# Reading a Binder Interface: Substitutions Against a Type I Restriction Endonuclease

The target is a type I restriction endonuclease from an unclassified Nostoc, possibly one domain of it.

Target sequence: MLENAPLLEEAVKLVVLSPLLDLADFYRHPFYITTEEGVEISEEVIIDDEVNTEETKEIIKGKIDVLVLQNQLWLLIIESKRSSFSLAKAIPQALTYMLANPHPENPAYSLVMNGEDFQFMKLIKQDKPMYALSDRFTLYRRENELYKVLDILKKIGQVIS

Starting binder sequence: MEDYKIEMDEFIEFDDDGNLKYIYVIRLYDKDSDKKDEKKIVAVAGLLFDSNNNLLDISLAGVKKKDAKKYAKLFLEIYKELVQ

Predicted structure:
Amino acid sequence: MLENAPLLEEAVKLVVLSPLLDLADFYRHPFYITTEEGVEISEEVIIDDEVNTEETKEIIKGKIDVLVLQNQLWLLIIESKRSSFSLAKAIPQALTYMLANPHPENPAYSLVMNGEDFQFMKLIKQDKPMYALSDRFTLYRRENELYKVLDILKKIGQVIS
Amino acid sequence: MEDYKIEMDEFIEFDDDGNLKYIYVIRLYDKDSDKKDEKKIVAVAGLLFDSNNNLLDISLAGVKKKDAKKYAKLFLEIYKELVQ
């Protein structure tokens, strides 16, 4: 995995995500945007901590940008130093951040993405929290699926406003 | 551990290949958080396991990077006490 692979993903973030948020009207009141950086730890760090303490920085995998809109919509942008990173790995991370809210709205939503793929999640807390996933959307199919992502973002924006 | 209240939620998912995965989200609350309807989350972890109970990943929220290994170990011990 090359250090410059994230530049392609960052360019898609700037060119794709930011306009989507604009078109879905998330840059206006009542929406707030906050950011935080997530921490992901591999099993190797936990097992080898006494032997490889200085390698903790090298083994902590992935860089996660988290954007939060009104405590209800979590935009998780997952950048991996491995080229094979899957959106499926983002689901535990999204649940972790959504459940870290002490007073979560019900339902809560997230959008997870890596450079090319997008997937929505809806979380409902009742007696036992439950979630559902949307279809996965991608930029590199014959049909441009960005309009589907935008449509869902607009619907979420109407629900959480 | 003795200074925390602990909540755990379990989720089941399938990966891209159809393999079953388990997700445990464990929330730590300040022990005093029950007294006034004010819950104060100390840290949260998401633990990802495969169907053979191998730990695949830990995600942490509310934790500074320098404390990550300490909290990861703590959450693993909590998981073992709650699930075994």
């Amino acid at each position: 995995m090359l250090e410059n692979a994230p530049l392609l993903e960052e360019a898609v973030k700037l060119v794709v995500l930011s306009p989507l948020l604009d078109l879905a009207d998330f840059y206006r009141h009542p929406f707030y945007i906050t950011t935080e950086e997530g921490v992901e730890i591999s099993e190797e760090v936990i097992i080898d901590d006494e032997v490889n303490t200085e390698e903790t920085k090298e083994i902590i995998k992935g860089k996660i940008d988290v954007l939060v809109l009104q405590n209800q919509l979590w935009l998780l942008i997952i950048e991996s130093k491995r080229s094979s990173f899957s959106l499926a790995k983002a689901i535990p991370q999204a649940l972790t951040y959504m459940l870290a809210n002490p007073h979560p709205e019900n339902p809560a939503y997230s959008l997870v993405m890596n450079g090319e793929d997008f997937q929505f999640m809806k979380l409902i807390k009742q007696d036992k929290p439950m979630y559902a996933l949307s279809d996965r959307f991608t930029l590199y199919r014959r049909e441009n699926e960005l309009y589907k992502v935008l449509d869902i973002l607009k619907k979420i924006g109407q629900v959480i406003s | 551990m003795e200074d925390y209240k602990i909540e755990m939620d379990e989720f089941i998912e399938f990966d891209d290949d159809g393999n079953l995965k388990y997700i445990y989200v464990i929330r730590l609350y300040d022990k005093d958080s029950d007294k006034k309807d004010e819950k104060k989350i100390v840290a949260v972890a998401g633990l990802l396991f495969d169907s053979n109970n191998n730990l695949l990943d830990i995600s942490l929220a509310g934790v500074k990077k320098k404390d990550a290994k300490k909290y990861a170990k703590l959450f693993l011990e909590i998981y073992k006490e709650l699930v075994q």

Every structure and every binding outcome below is computed from predicted models; nothing was measured.

## 1. E7K, E38P, S59T

Rate E7K, E38P and S59T, made together: helps, hurts, or neutral?

Prediction: Helps. The mutant ranks better than the starting design, so all three substitutions carry forward into the baseline. In strand 1, Glu7 touches nothing steadily, whereas the Lys7 side chain hydrogen-bonds to the backbone of the target's Asp127. In strand 4, Ser59 packs only on target Gln93; Thr59 also reaches target Thr96 and Tyr97, perhaps because it is slightly larger and more greasy. Loop residue 38 makes no steady contact either way. The pose also shifts, so the gain cannot be pinned on one substitution.

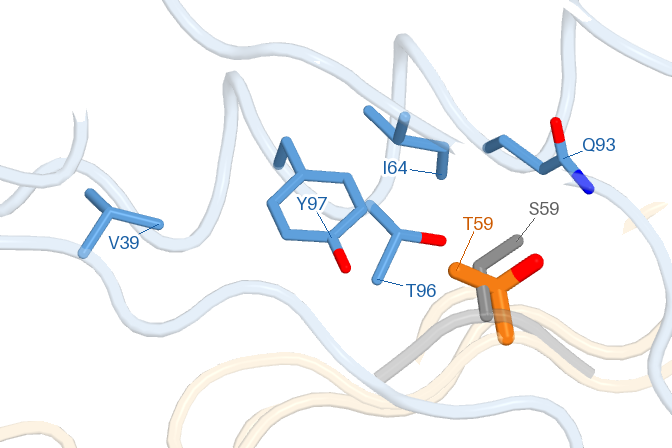
Close-up of S59T, with the old side chain gray, the new one orange and target residues Gln93, Thr96 and Tyr97 among those in blue. These views use one predicted model apiece and draw its polar contacts as dashes; the description keeps to bonds found in a majority of the models.

## 2. G62R, Q84N

Is predicted binding to the target enhanced by the G62R, Q84N mutant?

Prediction: Yes, enhanced. It ranks better, and both substitutions join the baseline. Gly62, in a loop, has no side chain to offer and makes no steady contact. Arg62 packs on the target's Ala100 and hydrogen-bonds to its backbone, a plausible source of the gain, since a long polar side chain can do both. Residue 84 contacts nothing before or after. Elsewhere, binder Arg27 gains a hydrogen bond to the backbone of target Gln126, while Phe11 loses its packing on target Leu99.

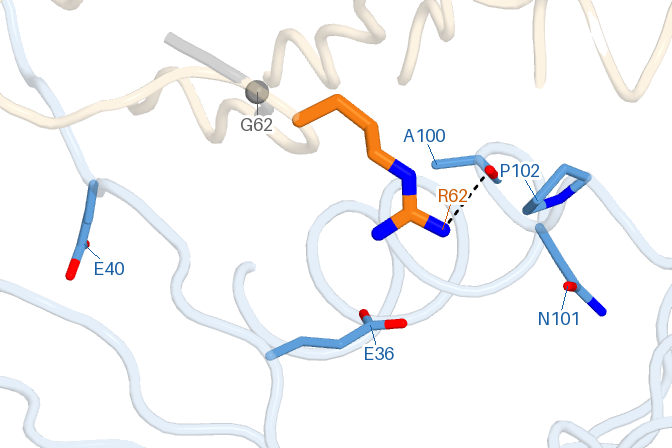
Close-up of G62R, with target residues Ala100, Asn101 and Pro102 among those drawn.

## 3. F11Y, E13D, D16S

Rank the F11Y, E13D, D16S mutant against the baseline: which is predicted to bind the target more strongly?

Prediction: The baseline, by a large margin, so it stays as it was. In strand 1, Tyr11 keeps Phe11's packing on target Leu95, Pro129 and Tyr131 and adds a hydrogen bond to the backbone of Pro129. The shorter Asp13 keeps Glu13's hydrogen bond to target Tyr131 but loses the packing on Ile91 and Tyr131. In the loop, Asp16 forms a salt bridge with target Arg136; uncharged Ser16 cannot. That lost charge pair may contribute, but the three substitutions are not separated here.

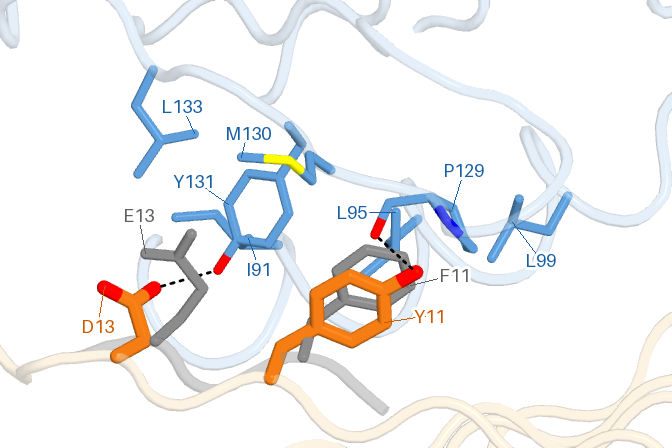
Close-up of F11Y and E13D, with target residues Ile91, Leu95, Pro129 and Tyr131 among those drawn.

## 4. I41V, A61F, K65T

Could I41V, A61F and K65T together weaken the predicted interaction with the target?

Prediction: Yes, they likely weaken it, and by a lot; the baseline is kept. Loop residue Ile41 packs on target Ala100, and the smaller Val41 loses that contact. In strand 4, Ala61 sits against target Thr96 and Tyr97; Phe61 keeps Tyr97 but swaps Thr96 for Glu37, Gly38 and Ile64. On helix 1, residue 65 contributes only faint contacts in either form. The pose shifts, and Arg62 loses its packing on target Ala100. The bulk of Phe61 may be what disturbs the fit, though this mutant cannot prove it.

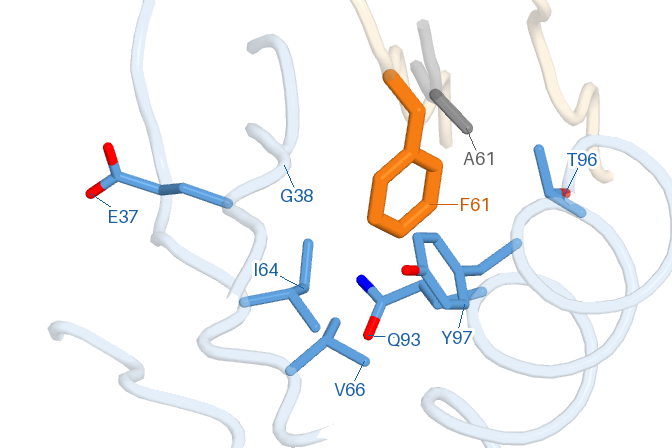
Close-up of A61F, with target residues Glu37, Gly38, Ile64, Thr96 and Tyr97 among those drawn.

## 5. F11Y, I23D, L60M

What happens to predicted affinity for the target when F11Y, I23D and L60M are introduced into the binder?

Prediction: Affinity falls sharply, and the baseline stands. In it, Phe11 packs on target Leu95, Pro129 and Tyr131, and Ile23, in strand 2, packs on target Ile91 and Pro92. Leu60, in strand 4, packs on target Ile41 and pairs with Val39, backbone to backbone. The mutant's placement on the target is too uncertain to read new contacts. A likely contributor is I23D, which sets a charge against a greasy surface.

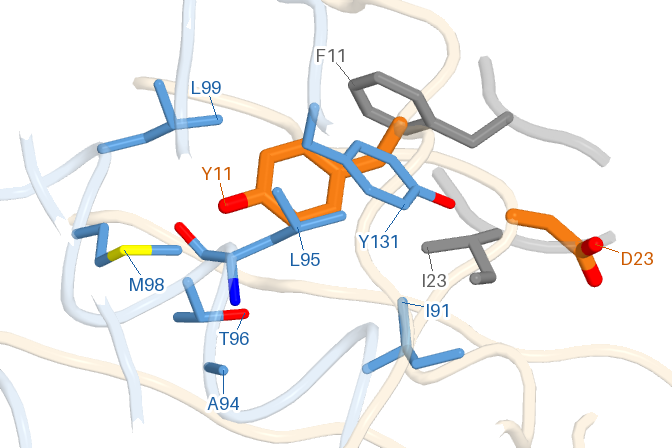
Close-up of F11Y and I23D, the mutant laid onto the baseline's pose, with target residues Ile91, Leu95 and Tyr131 among those drawn.

## 6. R27K, G46D

Rate R27K with G46D: helps, hurts, or neutral?

Prediction: Hurts, severely; neither substitution is kept. Arg27, in strand 2, packs on target Leu99, and its side chain hydrogen-bonds to the backbone of Gln126. Gly46, in strand 3, uses its own backbone to hydrogen-bond to target Thr96. The model gives no trustworthy position for the mutant, so the fate of these contacts is unknown. Aspartate brings bulk and charge where glycine had neither, which may matter; lysine keeps the positive charge at 27.

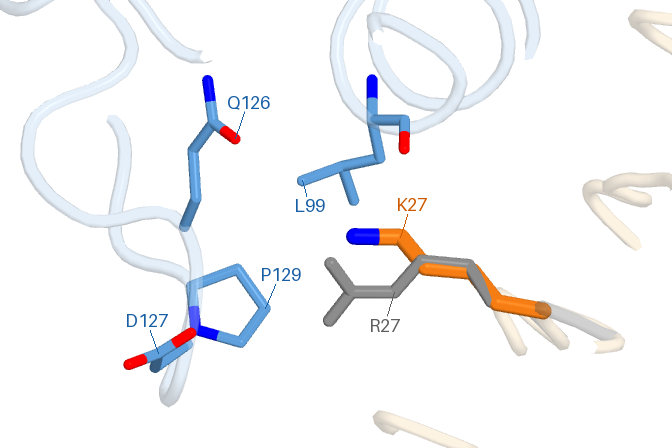
Close-up of R27K, the mutant laid onto the baseline's pose, with target residues Leu99, Gln126, Asp127 and Pro129 drawn.

## 7. I58F, K69R

Is predicted binding to the target enhanced by the I58F, K69R mutant?

Prediction: No, essentially unaltered, and the baseline is retained. In strand 4, Ile58 packs on the target's Ile41 and pairs with it backbone to backbone. Phe58 makes only light contact with target Ile41 and Lys61. On helix 1, Lys69 has no steady contact and Arg69 just grazes target Glu43. The contacts do not explain why losing the pairing at 58 carries no visible cost.

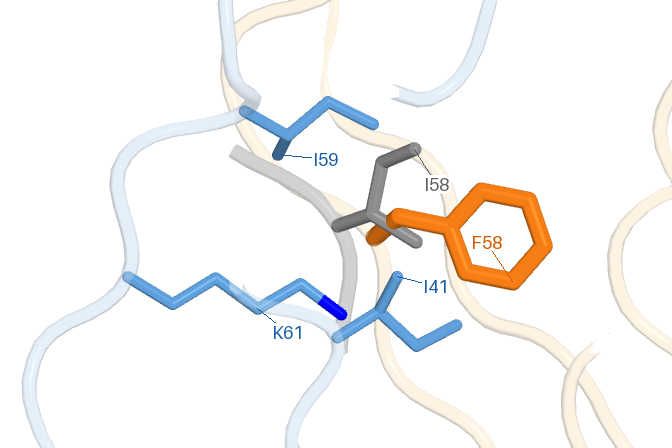
Close-up of I58F, with target residues Ile41, Ile59 and Lys61 drawn.

## 8. E13S, K39R, K40G

Rank the E13S, K39R, K40G mutant against the baseline: which is predicted to bind the target more strongly?

Prediction: The mutant appears stronger, and its three substitutions enter the baseline. Oddly, the substituted positions lose contact: Glu13 gives up its packing on target Ile91 and Tyr131 and its hydrogen bond to Tyr131, leaving Ser13 a light touch on Tyr131. Loop residue Arg39 meets target Pro102 less firmly than Lys39 did, and residue 40 touches nothing in either form. The gains lie elsewhere: Phe11 packs on target Leu99 again, Ile23 on Leu95, and Ile12's backbone hydrogen-bonds to Tyr131. Arg27 loses its bond to Gln126. Removing Glu13's charge may let its greasy neighbors settle, but that is only an inference.

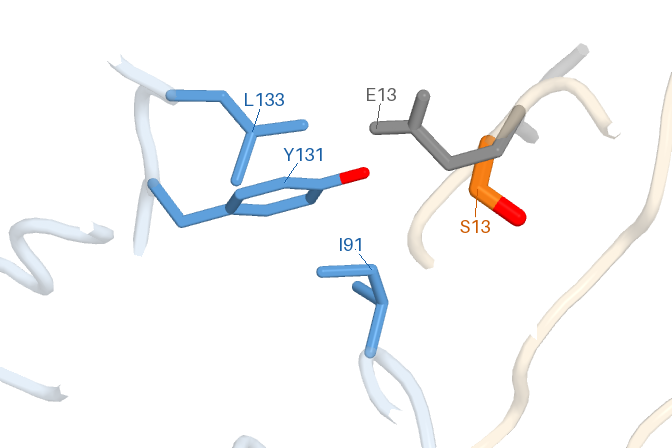
Close-up of E13S, with target residues Ile91, Tyr131 and Leu133 drawn.

## 9. D9E, A45V, T59M

Could D9E, A45V and T59M together weaken the predicted interaction with the target?

Prediction: Yes, they likely weaken it, so the baseline is unchanged. Glu9 packs on target Pro129 just as Asp9 does in strand 1, and residue 45, in strand 3, only grazes Thr96 in both forms. Met59 keeps target Gln93 and gains Pro92 but gives up Thr96 and Tyr97, the two contacts that came with Thr59. Lys7, though not substituted, loses its bond to the Asp127 backbone. Methionine's different shape and lack of a hydroxyl may suit this spot less well.

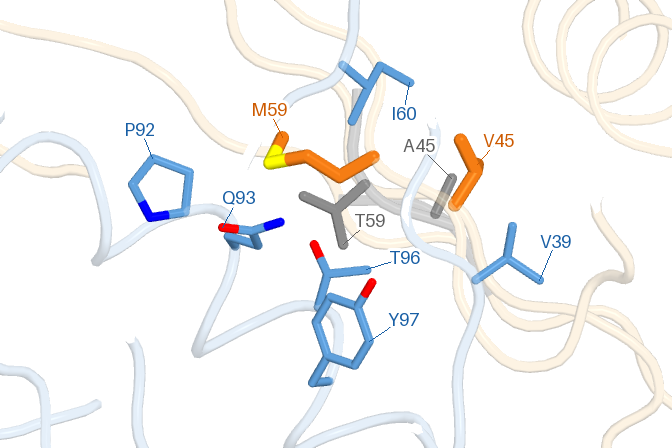
Close-up of T59M and A45V, with target residues Pro92, Gln93, Thr96 and Tyr97 among those drawn.

## 10. I12E, K21Q

What happens to predicted affinity for the target when I12E and K21Q are introduced into the binder?

Prediction: Affinity holds steady, and the baseline is kept. Residue 12, in strand 1, hydrogen-bonds to target Tyr131 through its backbone, and that bond survives the change from isoleucine to glutamate. Residue 21, in strand 2, has no steady contact before or after. A contact made by the backbone can plausibly tolerate a very different side chain.

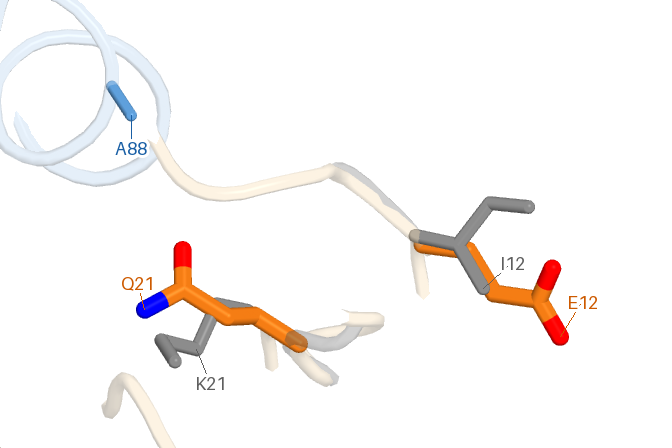
Close-up of I12E and K21Q, with target residue Ala88 drawn.

## 11. D9H, F14V

Rate D9H with F14V: helps, hurts, or neutral?

Prediction: Hurts, and the baseline remains. Both positions are in strand 1. His9 still packs on target Pro129, as Asp9 does. Phe14 lightly touches target Ala88, and the smaller Val14 does not reach it. Nearby, Lys7 again loses its bond to the Asp127 backbone. These changes are modest, and they do not show which substitution is responsible.

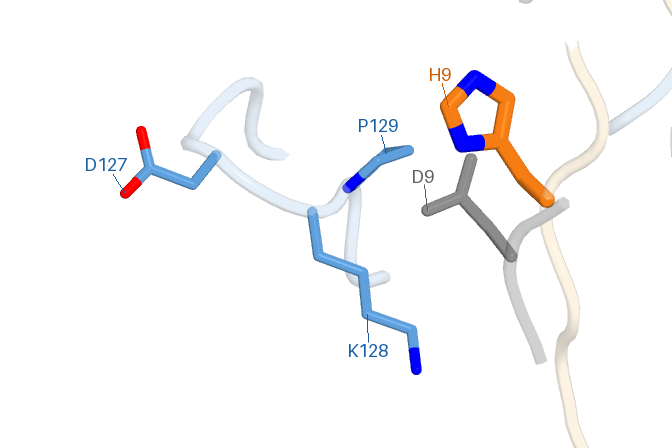
Close-up of D9H, with target residues Asp127, Lys128 and Pro129 drawn.

## 12. R27K, I41E, I58R

Is predicted binding to the target enhanced by the R27K, I41E, I58R mutant?

Prediction: No, greatly diminished; nothing is carried forward. In the baseline, Arg27 packs on target Leu99, binder Ile41 on Ala100, and Ile58 on target Ile46 while pairing with the backbone of target Ile41. The mutant's pose is too unsure to show what replaces these. Placing charged side chains at two greasy contact points, 41 and 58, is a probable cause.

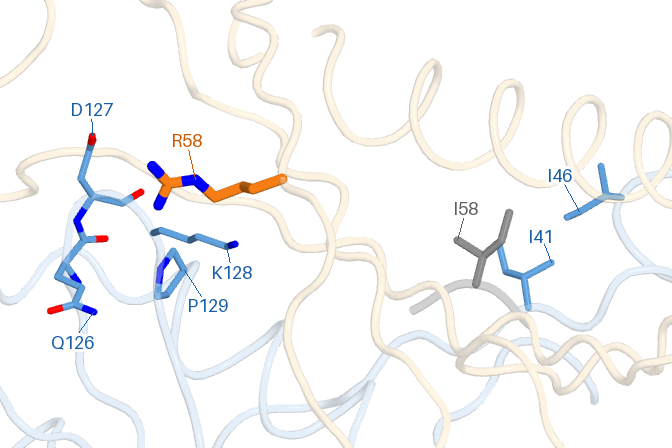
Close-up of I58R, the mutant laid onto the baseline's pose, with target residues Ile41 and Ile46 among those drawn.

## 13. L56Y, D57E, A72Y

Rank the L56Y, D57E, A72Y mutant against the baseline: which is predicted to bind the target more strongly?

Prediction: The baseline, so it stays in place. In strand 4, Leu56 grazes target Glu43, while Tyr56 grazes Glu58 and Ile59. Asp57 lies near target Glu40, a like charge; Glu57 moves to light contacts with Glu58, Ile59 and Gln93, still acidic. On helix 1, Ala72 packs on target Ile46, and Tyr72 on Val45 and Ile47 instead. The pose shifts and binder Ile41 loses target Ala100. The two bulky tyrosines may force that shift.

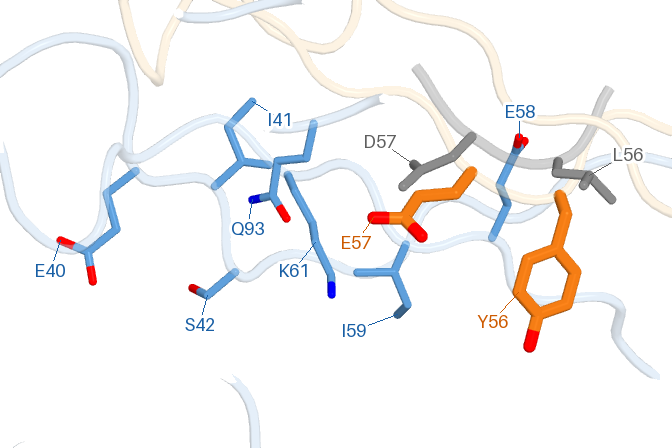
Close-up of D57E and L56Y, with target residues Glu40, Glu58, Ile59 and Gln93 among those drawn.

## 14. K7N, I23L, L60M

Could K7N, I23L and L60M together weaken the predicted interaction with the target?

Prediction: Yes, they likely weaken it considerably, and the baseline holds. Asn7, shorter and uncharged, loses Lys7's bond to the Asp127 backbone. Leu23 keeps target Pro92 but drops Leu95. Met60 packs on target Ile60 but loses the backbone pairing with Val39. The pose shifts: Arg27 gains bonds to the backbones of Gln126 and Asp127, yet Ile12, Ile41 and Thr59 each lose a contact. The new bonds evidently do not compensate in the prediction.

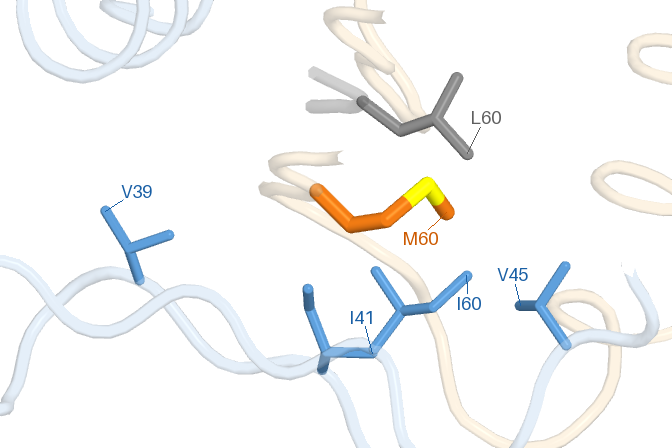
Close-up of L60M, with target residues Val39, Ile41, Val45 and Ile60 drawn.

## 15. K7R, R62H, K65R

What happens to predicted affinity for the target when K7R, R62H and K65R are introduced into the binder?

Prediction: Affinity falls, and the baseline is not replaced. Arg7 preserves the bond to the Asp127 backbone, so that contact is not what goes missing. His62 loses both the packing on target Ala100 and the bond to its backbone, perhaps because histidine is shorter than arginine. On helix 1, Lys65 forms a salt bridge with target Glu37; Arg65 makes no steady contact despite the same charge, which the contacts leave unexplained.

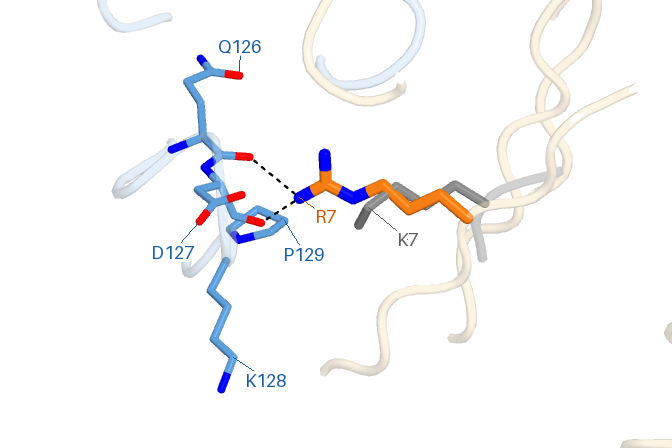
Close-up of K7R, with target residues Gln126, Asp127, Lys128 and Pro129 drawn.

## The Overall Best

The best design is the baseline formed by E7K, E38P, S59T, G62R, Q84N, E13S, K39R and K40G. It is predicted to bind far better than the start.

Best binder sequence: MEDYKIKMDEFISFDDDGNLKYIYVIRLYDKDSDKKDPRGIVAVAGLLFDSNNNLLDITLARVKKKDAKKYAKLFLEIYKELVN

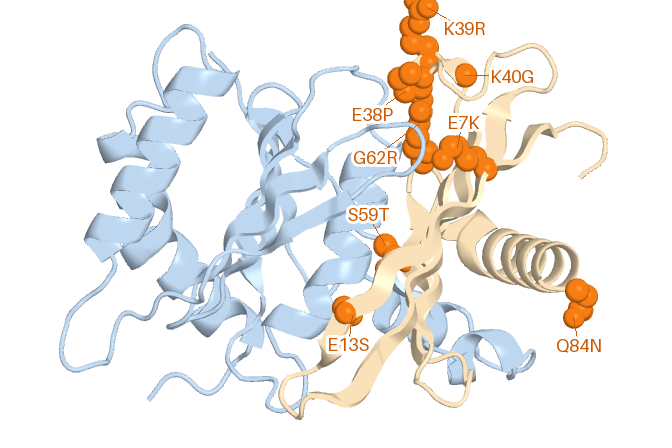
The whole complex, target pale blue and binder pale orange, with side chains that differ from the start as orange spheres.

## What This Target Wants from a Binder

The predictions favor a greasy core. Phe11 and Ile23 face target Leu95 and its neighbors, and Ile41 meets Ala100. Mutants altering these positions all rank far worse, though always with other substitutions. Val25, Val44 and Leu48 also pack here but remain untested.

Around that core, the predictions favor particular polar side chains: a long, positive one at 7 for the Asp127 backbone, arginine at 62 for Ala100, lysine at 65 for Glu37, and aspartate at 16 for Arg136. Arginine looks preferable to lysine at 27, since both mutants with Lys27 rank far worse, again in company. Threonine suits 59, touching Gln93, Thr96 and Tyr97.

In strand 4, leucine at 60 seems worth keeping: both mutants with Met60 fall far behind, though neither isolates it. Position 58 accepts phenylalanine, but arginine appears in a far weaker mutant. Position 12 tolerates glutamate, as its contact comes from the backbone.

What to avoid, on these predictions, is charge in the greasy core, extra bulk at 61 or 72, and trimming the side chains that reach the target's edges. Most of these lessons come from combined substitutions, so each is a lead to test singly.